The target, a glutaredoxin domain-containing protein, had the sequence: MKVEMYTLSTCPWCNKTKEFFKEKNIDFNYIDYDLADDEEKKRIIADMRQSAGQTSFPFVKIDDEVVVGYDIDKYEELIAKAS

The starting binder, a nanobody (VHH), had the sequence: QVQLVESGGGLVQAGGSLRLSCAASGNISYIHAMGWYRQTPGSQRELVATIFAEDNRFAGNTNYVDSVKGRFTISGDNAKNTVYLQMSSLKPEDTAVYYCNLELADYKRKYISLYWGQGTQVTVSS

A model of the two together, with the target as the first chain:
């Protein structure tokens, strides 16, 4: 199971999402969009528009599925599907 | 549509002061935060200061990068949806394009949407 997310350094829901995966002992990678360089920002925006049609955070990818926002029920659903 | 307009940049001598303004307009729902970032050519955009809001009111919770603490002050005007960055004791290393940002909260879906201004140049000569 691969977990990647785009976050904001100032976003409390992004921090709660990171805490959720940490508490589940699930490795994840993240990029704080607001701290990324211009090339990375352009890539992230393009990915978010193509995948979800909105530039909103946290933007969570679990394997091939995208969840926009802090949604524990959806995270647990996708984790169960992957196991 | 949301728009952010920065103003107040310019050329100033080291040790001088400037006040940046950022006015948000359009369909402004729930403001989570407004802030200032800065960027020099070839570098990442750096967070400078953030002011947080509750119930669309700037409640005084602020955060600063260490290099500007004691020199810069962020403040907000709720009636105008405007934030200010008062910059004092300016140094040549403060030279950058300063960008305002706006974070709007959706409490139902629990996400933040981010908007950026076009930037205002601050140049501090030695």
């Amino acid at each position: 199971m691969k977990v990647e997310m785009y976050t904001l350094s100032t976003c409390p829901w992004c921090n709660k999402t990171k805490e959720f995966f940490k508490e589940k002992n699930i490795d994840f990678n993240y990029i704080d969009y607001d701290l990324a360089d211009d090339e990375e920002k352009k890539r992230i925006i393009a990915d978010m528009r193509q995948s979800a049609g909105q530039t909103s955070f946290p933007f969570v990818k679990i394997d091939d599925e995208v969840v926009v926002g802090y949604d524990i029920d959806k995270y647990e659903e996708l984790i169960a599907k992957a196991s | 549509q949301v728009q952010l307009v920065e103003s107040g940049g310019g050329l100033v001598q080291a040790g001088g002061s400037l006040r940046l303004s950022c006015a948000a307009s359009g369909n402004i729902s729930y403001i989570h935060a407004m802030g200032w970032y800065r960027q020099t050519p070839g570098s990442q955009r750096e967070l400078v200061a953030t002011i947080f809001a509750e119930d669309n009111r700037f409640a005084g919770n602020t955060n600063y990068v260490d290099s500007v603490k004691g020199r810069f002050t962020i403040s907000g005007d709720n009636a105008k949806n405007t934030v200010y960055l008062q910059m004092s004791s300016l140094k040549p290393e403060d030279t950058a394009v300063y960008y305002c940002n706006l974070e709007l909260a959706d409490y139902k879906r629990k996400y933040i949407s981010l908007y950026w201004g076009q930037g205002t140049q601050v140049t501090v000569s030695s």

The site on the target comprised loop residues (L8, T10, C11, G69, Y70), strand residues (T55, S56, F57, V68) and helical residues including W13, Y33 and K41. The nanobody met it mainly through CDR3, with further contacts from CDR1, CDR2 and the framework. Numbering is sequential along each chain and follows no antibody scheme. All structures and binding changes were computed predictions, not measurements. Each design was made from the best one so far, called the incumbent.

## Design 1: Y111S

The mutation Y111S shortened a CDR3 residue that rested against target S56 and V68. It presumably left the binder on par with the incumbent in binding. Serine only grazed the target, suggesting that the tyrosine ring contributed little net benefit.

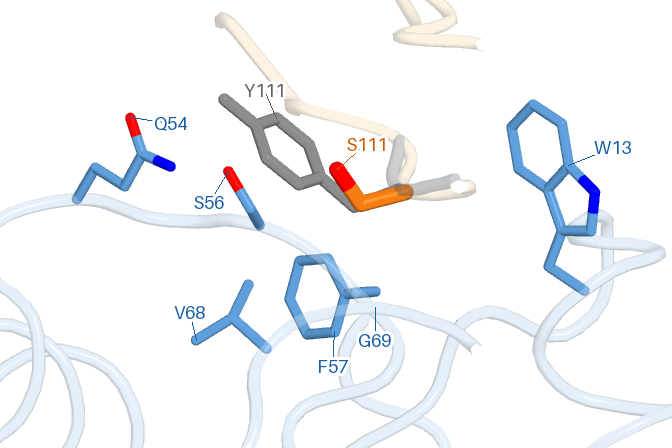
Y111S near target S56, F57 and V68, with the old side chain in gray, the new one in orange and target residues in blue. The close-ups each come from a single predicted structure, whose polar contacts are dashed; the text counts only contacts that most of the models share.

## Design 2: R109S and I112P

In CDR3, R109 skimmed target V68, G69 and Y70, while I112 packed against target L8, C11 and W13 and shared a backbone hydrogen bond with F57. The variant's predicted interaction lost much strength against the incumbent. No reliable pose emerged. Proline lacks an amide hydrogen and may have disrupted the backbone pairing, although this design did not separate the mutations.

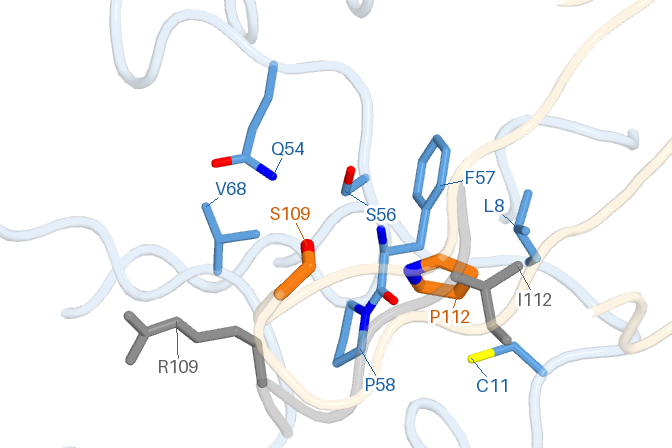
I112P and R109S laid onto the earlier pose, near target L8, C11 and F57.

## Design 3: K110M and S113L

Binder K110 lay against target W13 and Y70, pairing with the Y70 backbone, and S113 hydrogen-bonded to target S56. Carrying both mutations, the binder was essentially unchanged in predicted binding. M110 preserved the lysine's contacts, while L113 traded the hydrogen bond for packing against target Q54 and S56. Neither was retained.

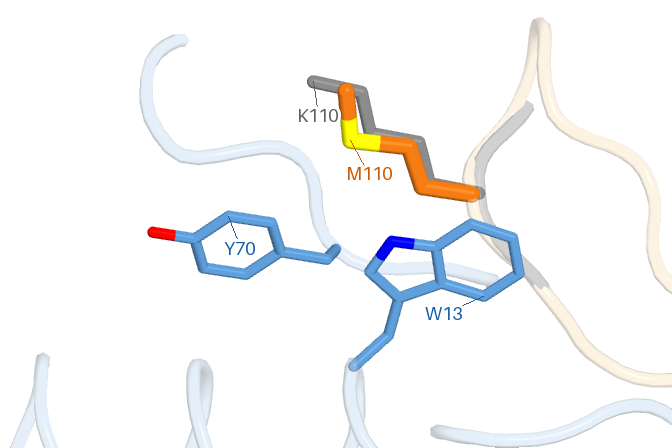
K110M beside target W13 and Y70.

## Design 4: A105P and R109E

A105 in CDR3 touched target W13, and R109 lay at the interface's edge. Together, the mutations presumably left binding comparable to the incumbent's, and neither was kept. Contacts at both positions were unchanged, and the charge reversal was probably tolerated because position 109 hardly engaged the target.

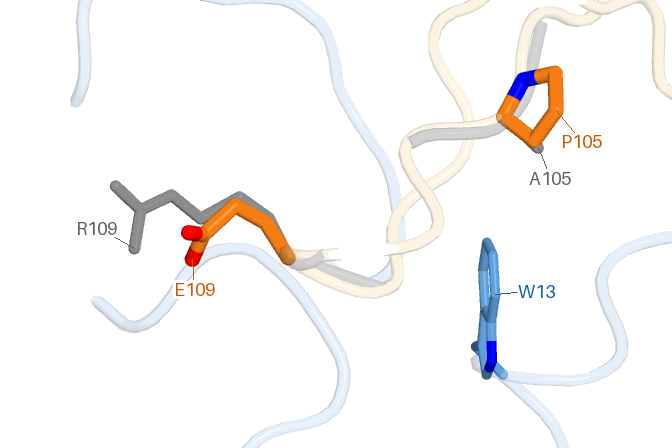
R109E and A105P with target W13.

## Design 5: E103L

E103 in CDR3 hydrogen-bonded to target T10. With leucine there, the predicted interaction gained greatly in strength, and the variant became the incumbent. L103 packed against target L8. Elsewhere, the binder's L114 backbone gained hydrogen bonds to target T55, and framework Q44 met target D38. A nonpolar side chain probably suited the surface around L8 better than a carboxylate, which is costly to strip of water.

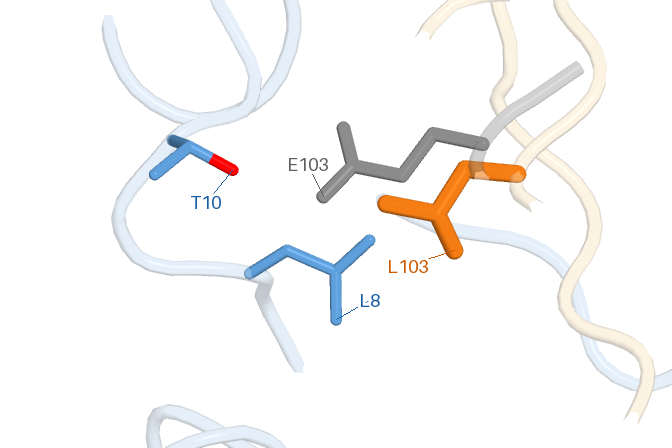
E103L beside target L8 and T10.

## Design 6: S113L

S113L, now alone, removed the hydroxyl that bonded to target S56. The binder was impaired in predicted binding relative to the incumbent. Leucine again contacted target Q54 and S56, but the neighboring L114 backbone lost a hydrogen bond to target T55. That bond was absent from the starting binder, which may explain why design 3 tolerated S113L, although K110M could also have compensated.

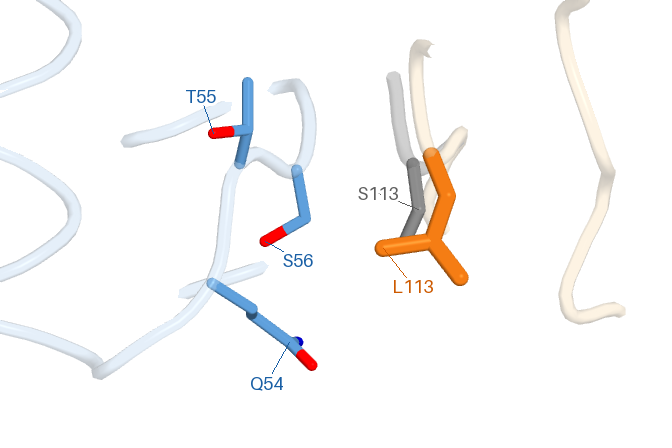
S113L beside target Q54, T55 and S56.

## Design 7: F52R and Y111V

F52 in CDR2 touched target T10, and Y111 covered target S56, V68 and G69. The two mutations presumably made the binder superior to the incumbent, and both were carried forward. R52 still met T10, V111 packed against target S56, F57 and G69, and H32 in CDR1 gained a hydrogen bond and packing with T10. Valine favors extended backbones and may have suited this stretch, but neither mutation could be credited alone.

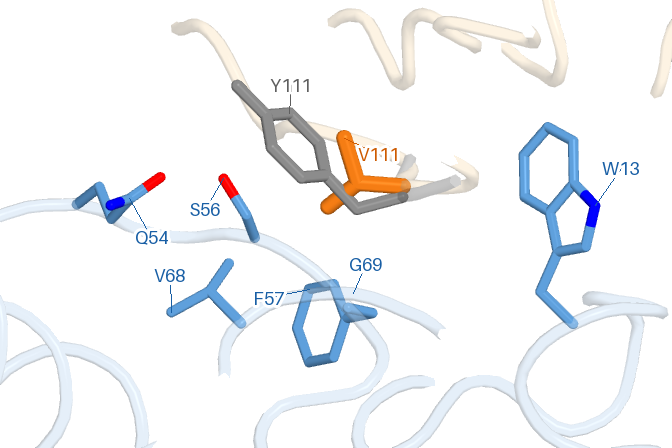
Y111V among target S56, F57, V68 and G69.

## Design 8: D106S and I112Y

D106 in CDR3 only brushed target W13, whereas I112 sat among target L8, C11 and W13. The variant's modelled interaction was far weaker than the incumbent's. S106 stayed peripheral. Y112 kept the backbone bond but exchanged target L8 for P12, and binder H32 lost its new T10 contacts. The bulky ring was the likelier cause, though it was not tested alone.

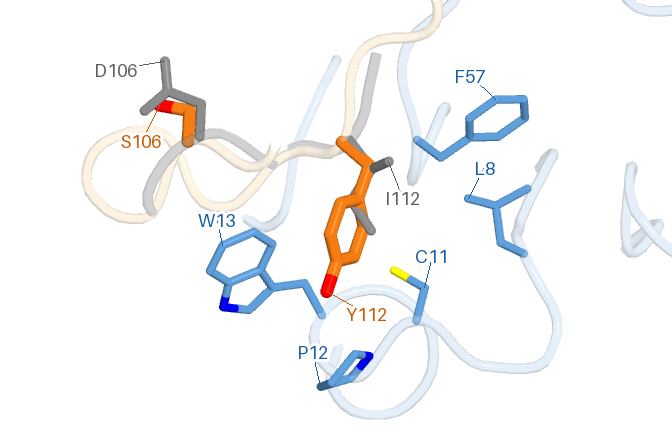
I112Y and D106S with target L8, C11, P12 and W13.

## Design 9: R52M

R52M removed the charge from the CDR2 residue resting on target T10. Carrying it, the binder was about unchanged in predicted binding, and arginine stayed. Methionine made the same contact, suggesting that a positive charge was unnecessary here.

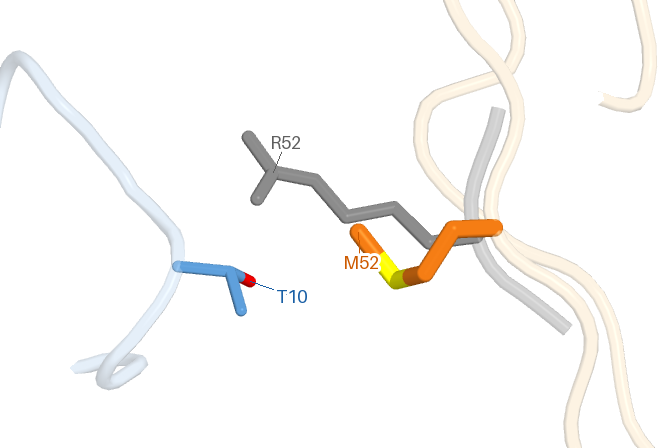
R52M beside target T10.

## Design 10: I112P

I112P alone replaced the residue that contacted target L8, C11 and W13 and paired with the F57 backbone. It presumably made the binder far inferior to the incumbent. The variant could not be placed with confidence, but losing both the branched side chain and the backbone amide hydrogen was a plausible cause, and could also account for design 2.

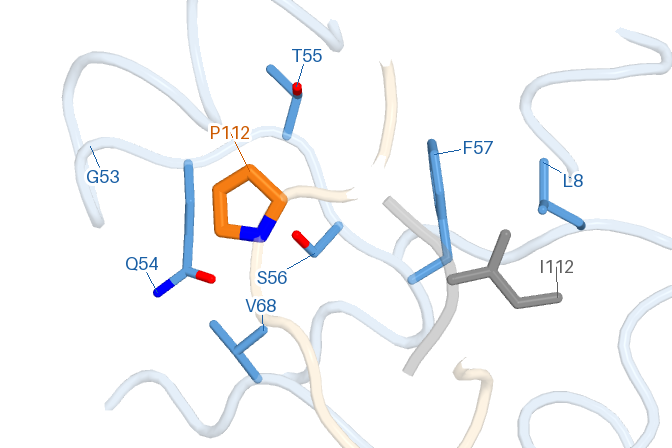
I112P laid onto the earlier pose, near target L8, S56 and F57.

## Design 11: R52K

R52K kept a positive charge at the binder's contact with target T10. The predicted interaction lost strength against the incumbent. Lysine still touched T10, as arginine and methionine had, so the contacts did not explain the loss.

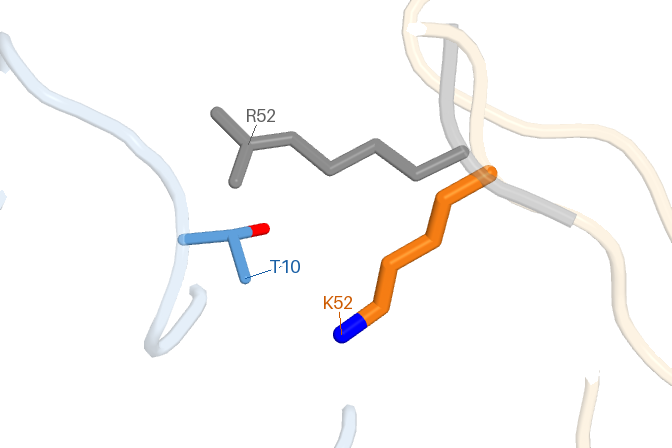
R52K beside target T10.

## Design 12: L103Y and L114F

Binder L103 contacted target L8, while L114 lay against target Y33 and I45 and bonded to T55 through its backbone. Carrying both aromatic replacements, the binder was severely impaired in predicted binding. Those contacts persisted, and F114 added packing against target T55 and F57. Crowding or a poorly accommodated tyrosine hydroxyl was possible, but the contacts established neither.

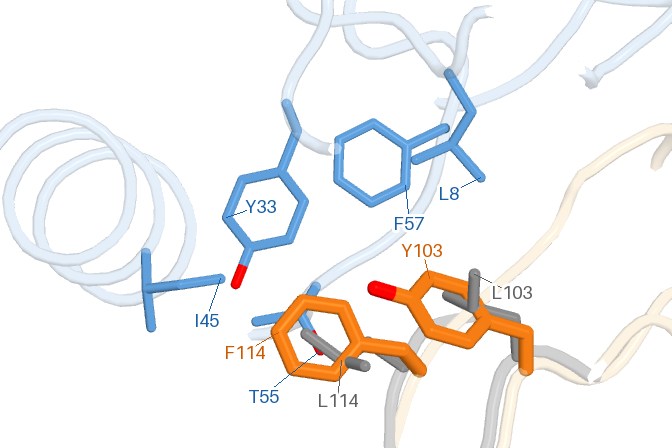
L114F and L103Y among target L8, Y33, I45, T55 and F57.

## Design 13: R52L and L114K

These mutations altered the binder's contacts with target T10 (from R52) and with Y33 and I45 (from L114). They presumably left it far inferior to the incumbent in binding. L52 scarcely reached T10, and K114 lost I45 and a hydrogen bond to target T55. A charge on this nonpolar patch was probably unfavorable, though either mutation could have contributed.

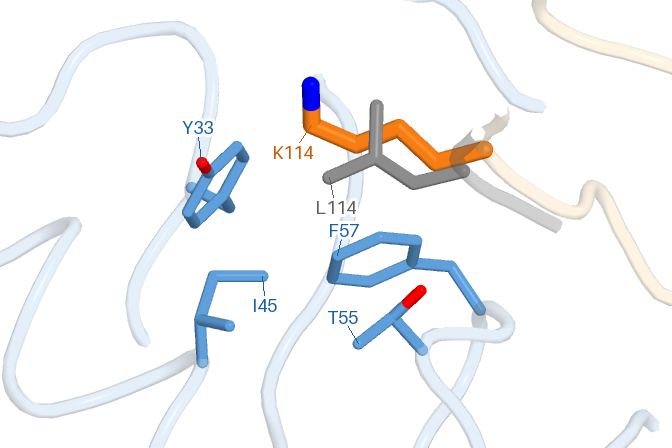
L114K near target Y33, I45, T55 and F57.

## Design 14: L103F

L103F enlarged the CDR3 side chain resting on target L8. The predicted interaction gained strength, and this variant became the incumbent. F103 reached target Y33 as well as L8, probably covering more hydrophobic surface without having to accommodate a hydroxyl as tyrosine would.

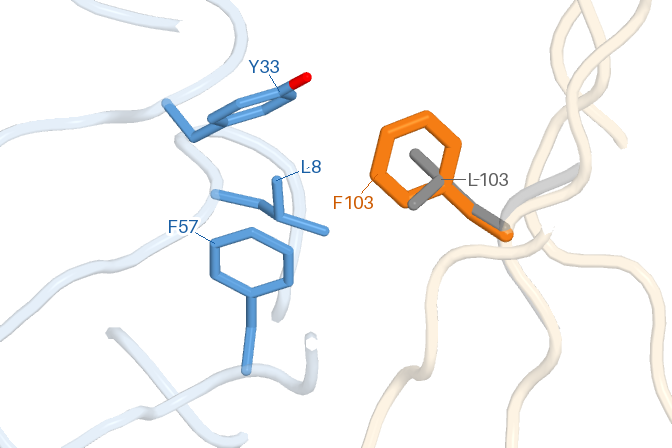
L103F beside target L8, Y33 and F57.

## Design 15: L114K

L114K, now alone, replaced a leucine that touched target Y33 and paired with T55. Carrying it, the binder was greatly impaired in predicted binding. K114 held no stable contact, binder F103 lost target Y33, and framework Y37 lost a hydrogen bond to target K41. The leucine apparently supported the surrounding interface, and its replacement may have sufficed for the loss in design 13.

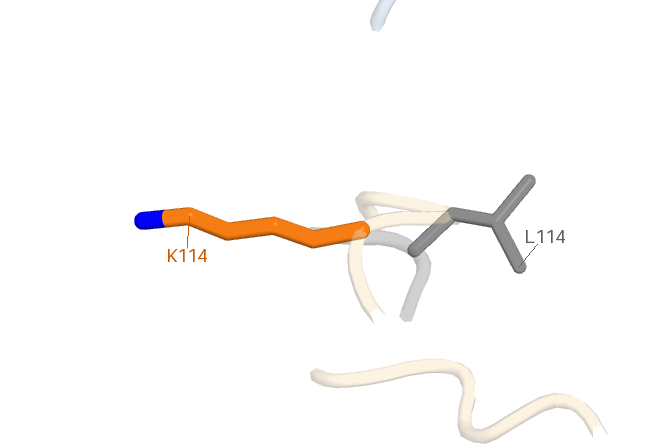
L114K with the old binder laid onto the new pose and no target residue close enough to draw.

## Design 16: I112M

I112M placed an unbranched side chain where isoleucine met target L8, C11 and W13. It presumably made binding far inferior to the incumbent's. Methionine kept those contacts and the backbone bond, although binder Y37 lost its bond to target K41. The local contacts did not explain so large a loss; isoleucine's more rigid, branched shape may have mattered.

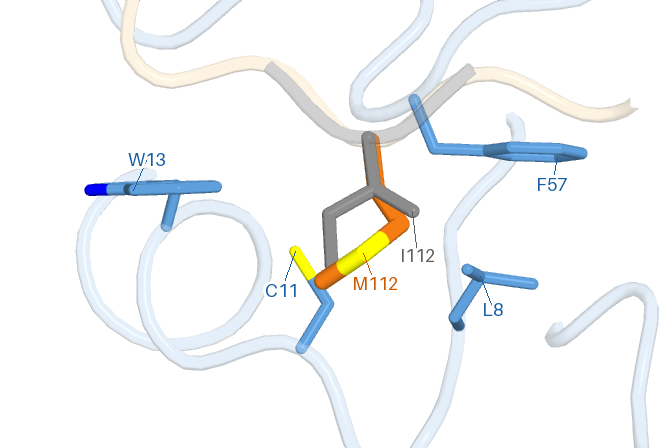
I112M among target L8, C11, W13 and F57.

## Design 17: F103M

F103M removed the ring that spanned target L8 and Y33. The computed interaction lost strength against the incumbent. Methionine reached both residues, but the bond between binder Y37 and target K41 again disappeared. A flexible chain probably fitted this surface less well than a flat ring.

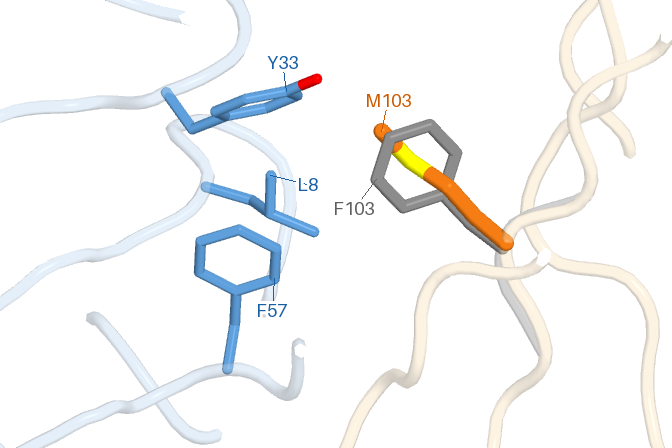
F103M beside target L8, Y33 and F57.

## Requirements of the site

Design 14 was the best overall, carrying F52R, E103F and Y111V, and was predicted to bind far better than the starting nanobody. Its sequence was: QVQLVESGGGLVQAGGSLRLSCAASGNISYIHAMGWYRQTPGSQRELVATIRAEDNRFAGNTNYVDSVKGRFTISGDNAKNTVYLQMSSLKPEDTAVYYCNLFLADYKRKVISLYWGQGTQVTVSS

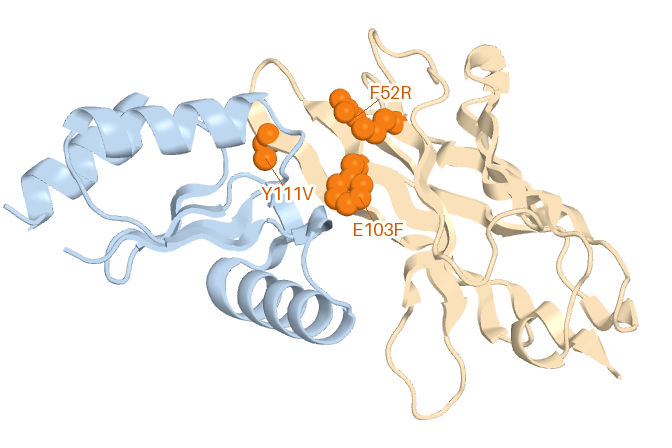
The whole final complex, with the target in pale blue, the binder in pale orange and the side chains changed by F52R, E103F and Y111V as orange spheres.

The predictions favored a CDR3 whose backbone at positions 110, 112 and 114 paired with target Y70, F57 and T55, supported by nonpolar side chains of particular shapes. These were phenylalanine at 103 against target L8 and Y33, isoleucine at 112 against target L8, C11 and W13, and leucine at 114 against target Y33. Serine was preferred at 113, where it bonded to target S56. Valine at 111 and arginine at 52 were favored as a pair, with methionine serving about as well at 52, while binder positions 105, 109 and 110 appeared more permissive.

The predictions disfavored glutamate at 103, lysine at 52 or 114, and proline or methionine at 112. Tyrosine at 103 or 112 and phenylalanine at 114 were also suspect, though tested only alongside other mutations. Overall, they favored closely fitted hydrophobic side chains on an intact backbone pairing over added bulk or hydrophobicity alone.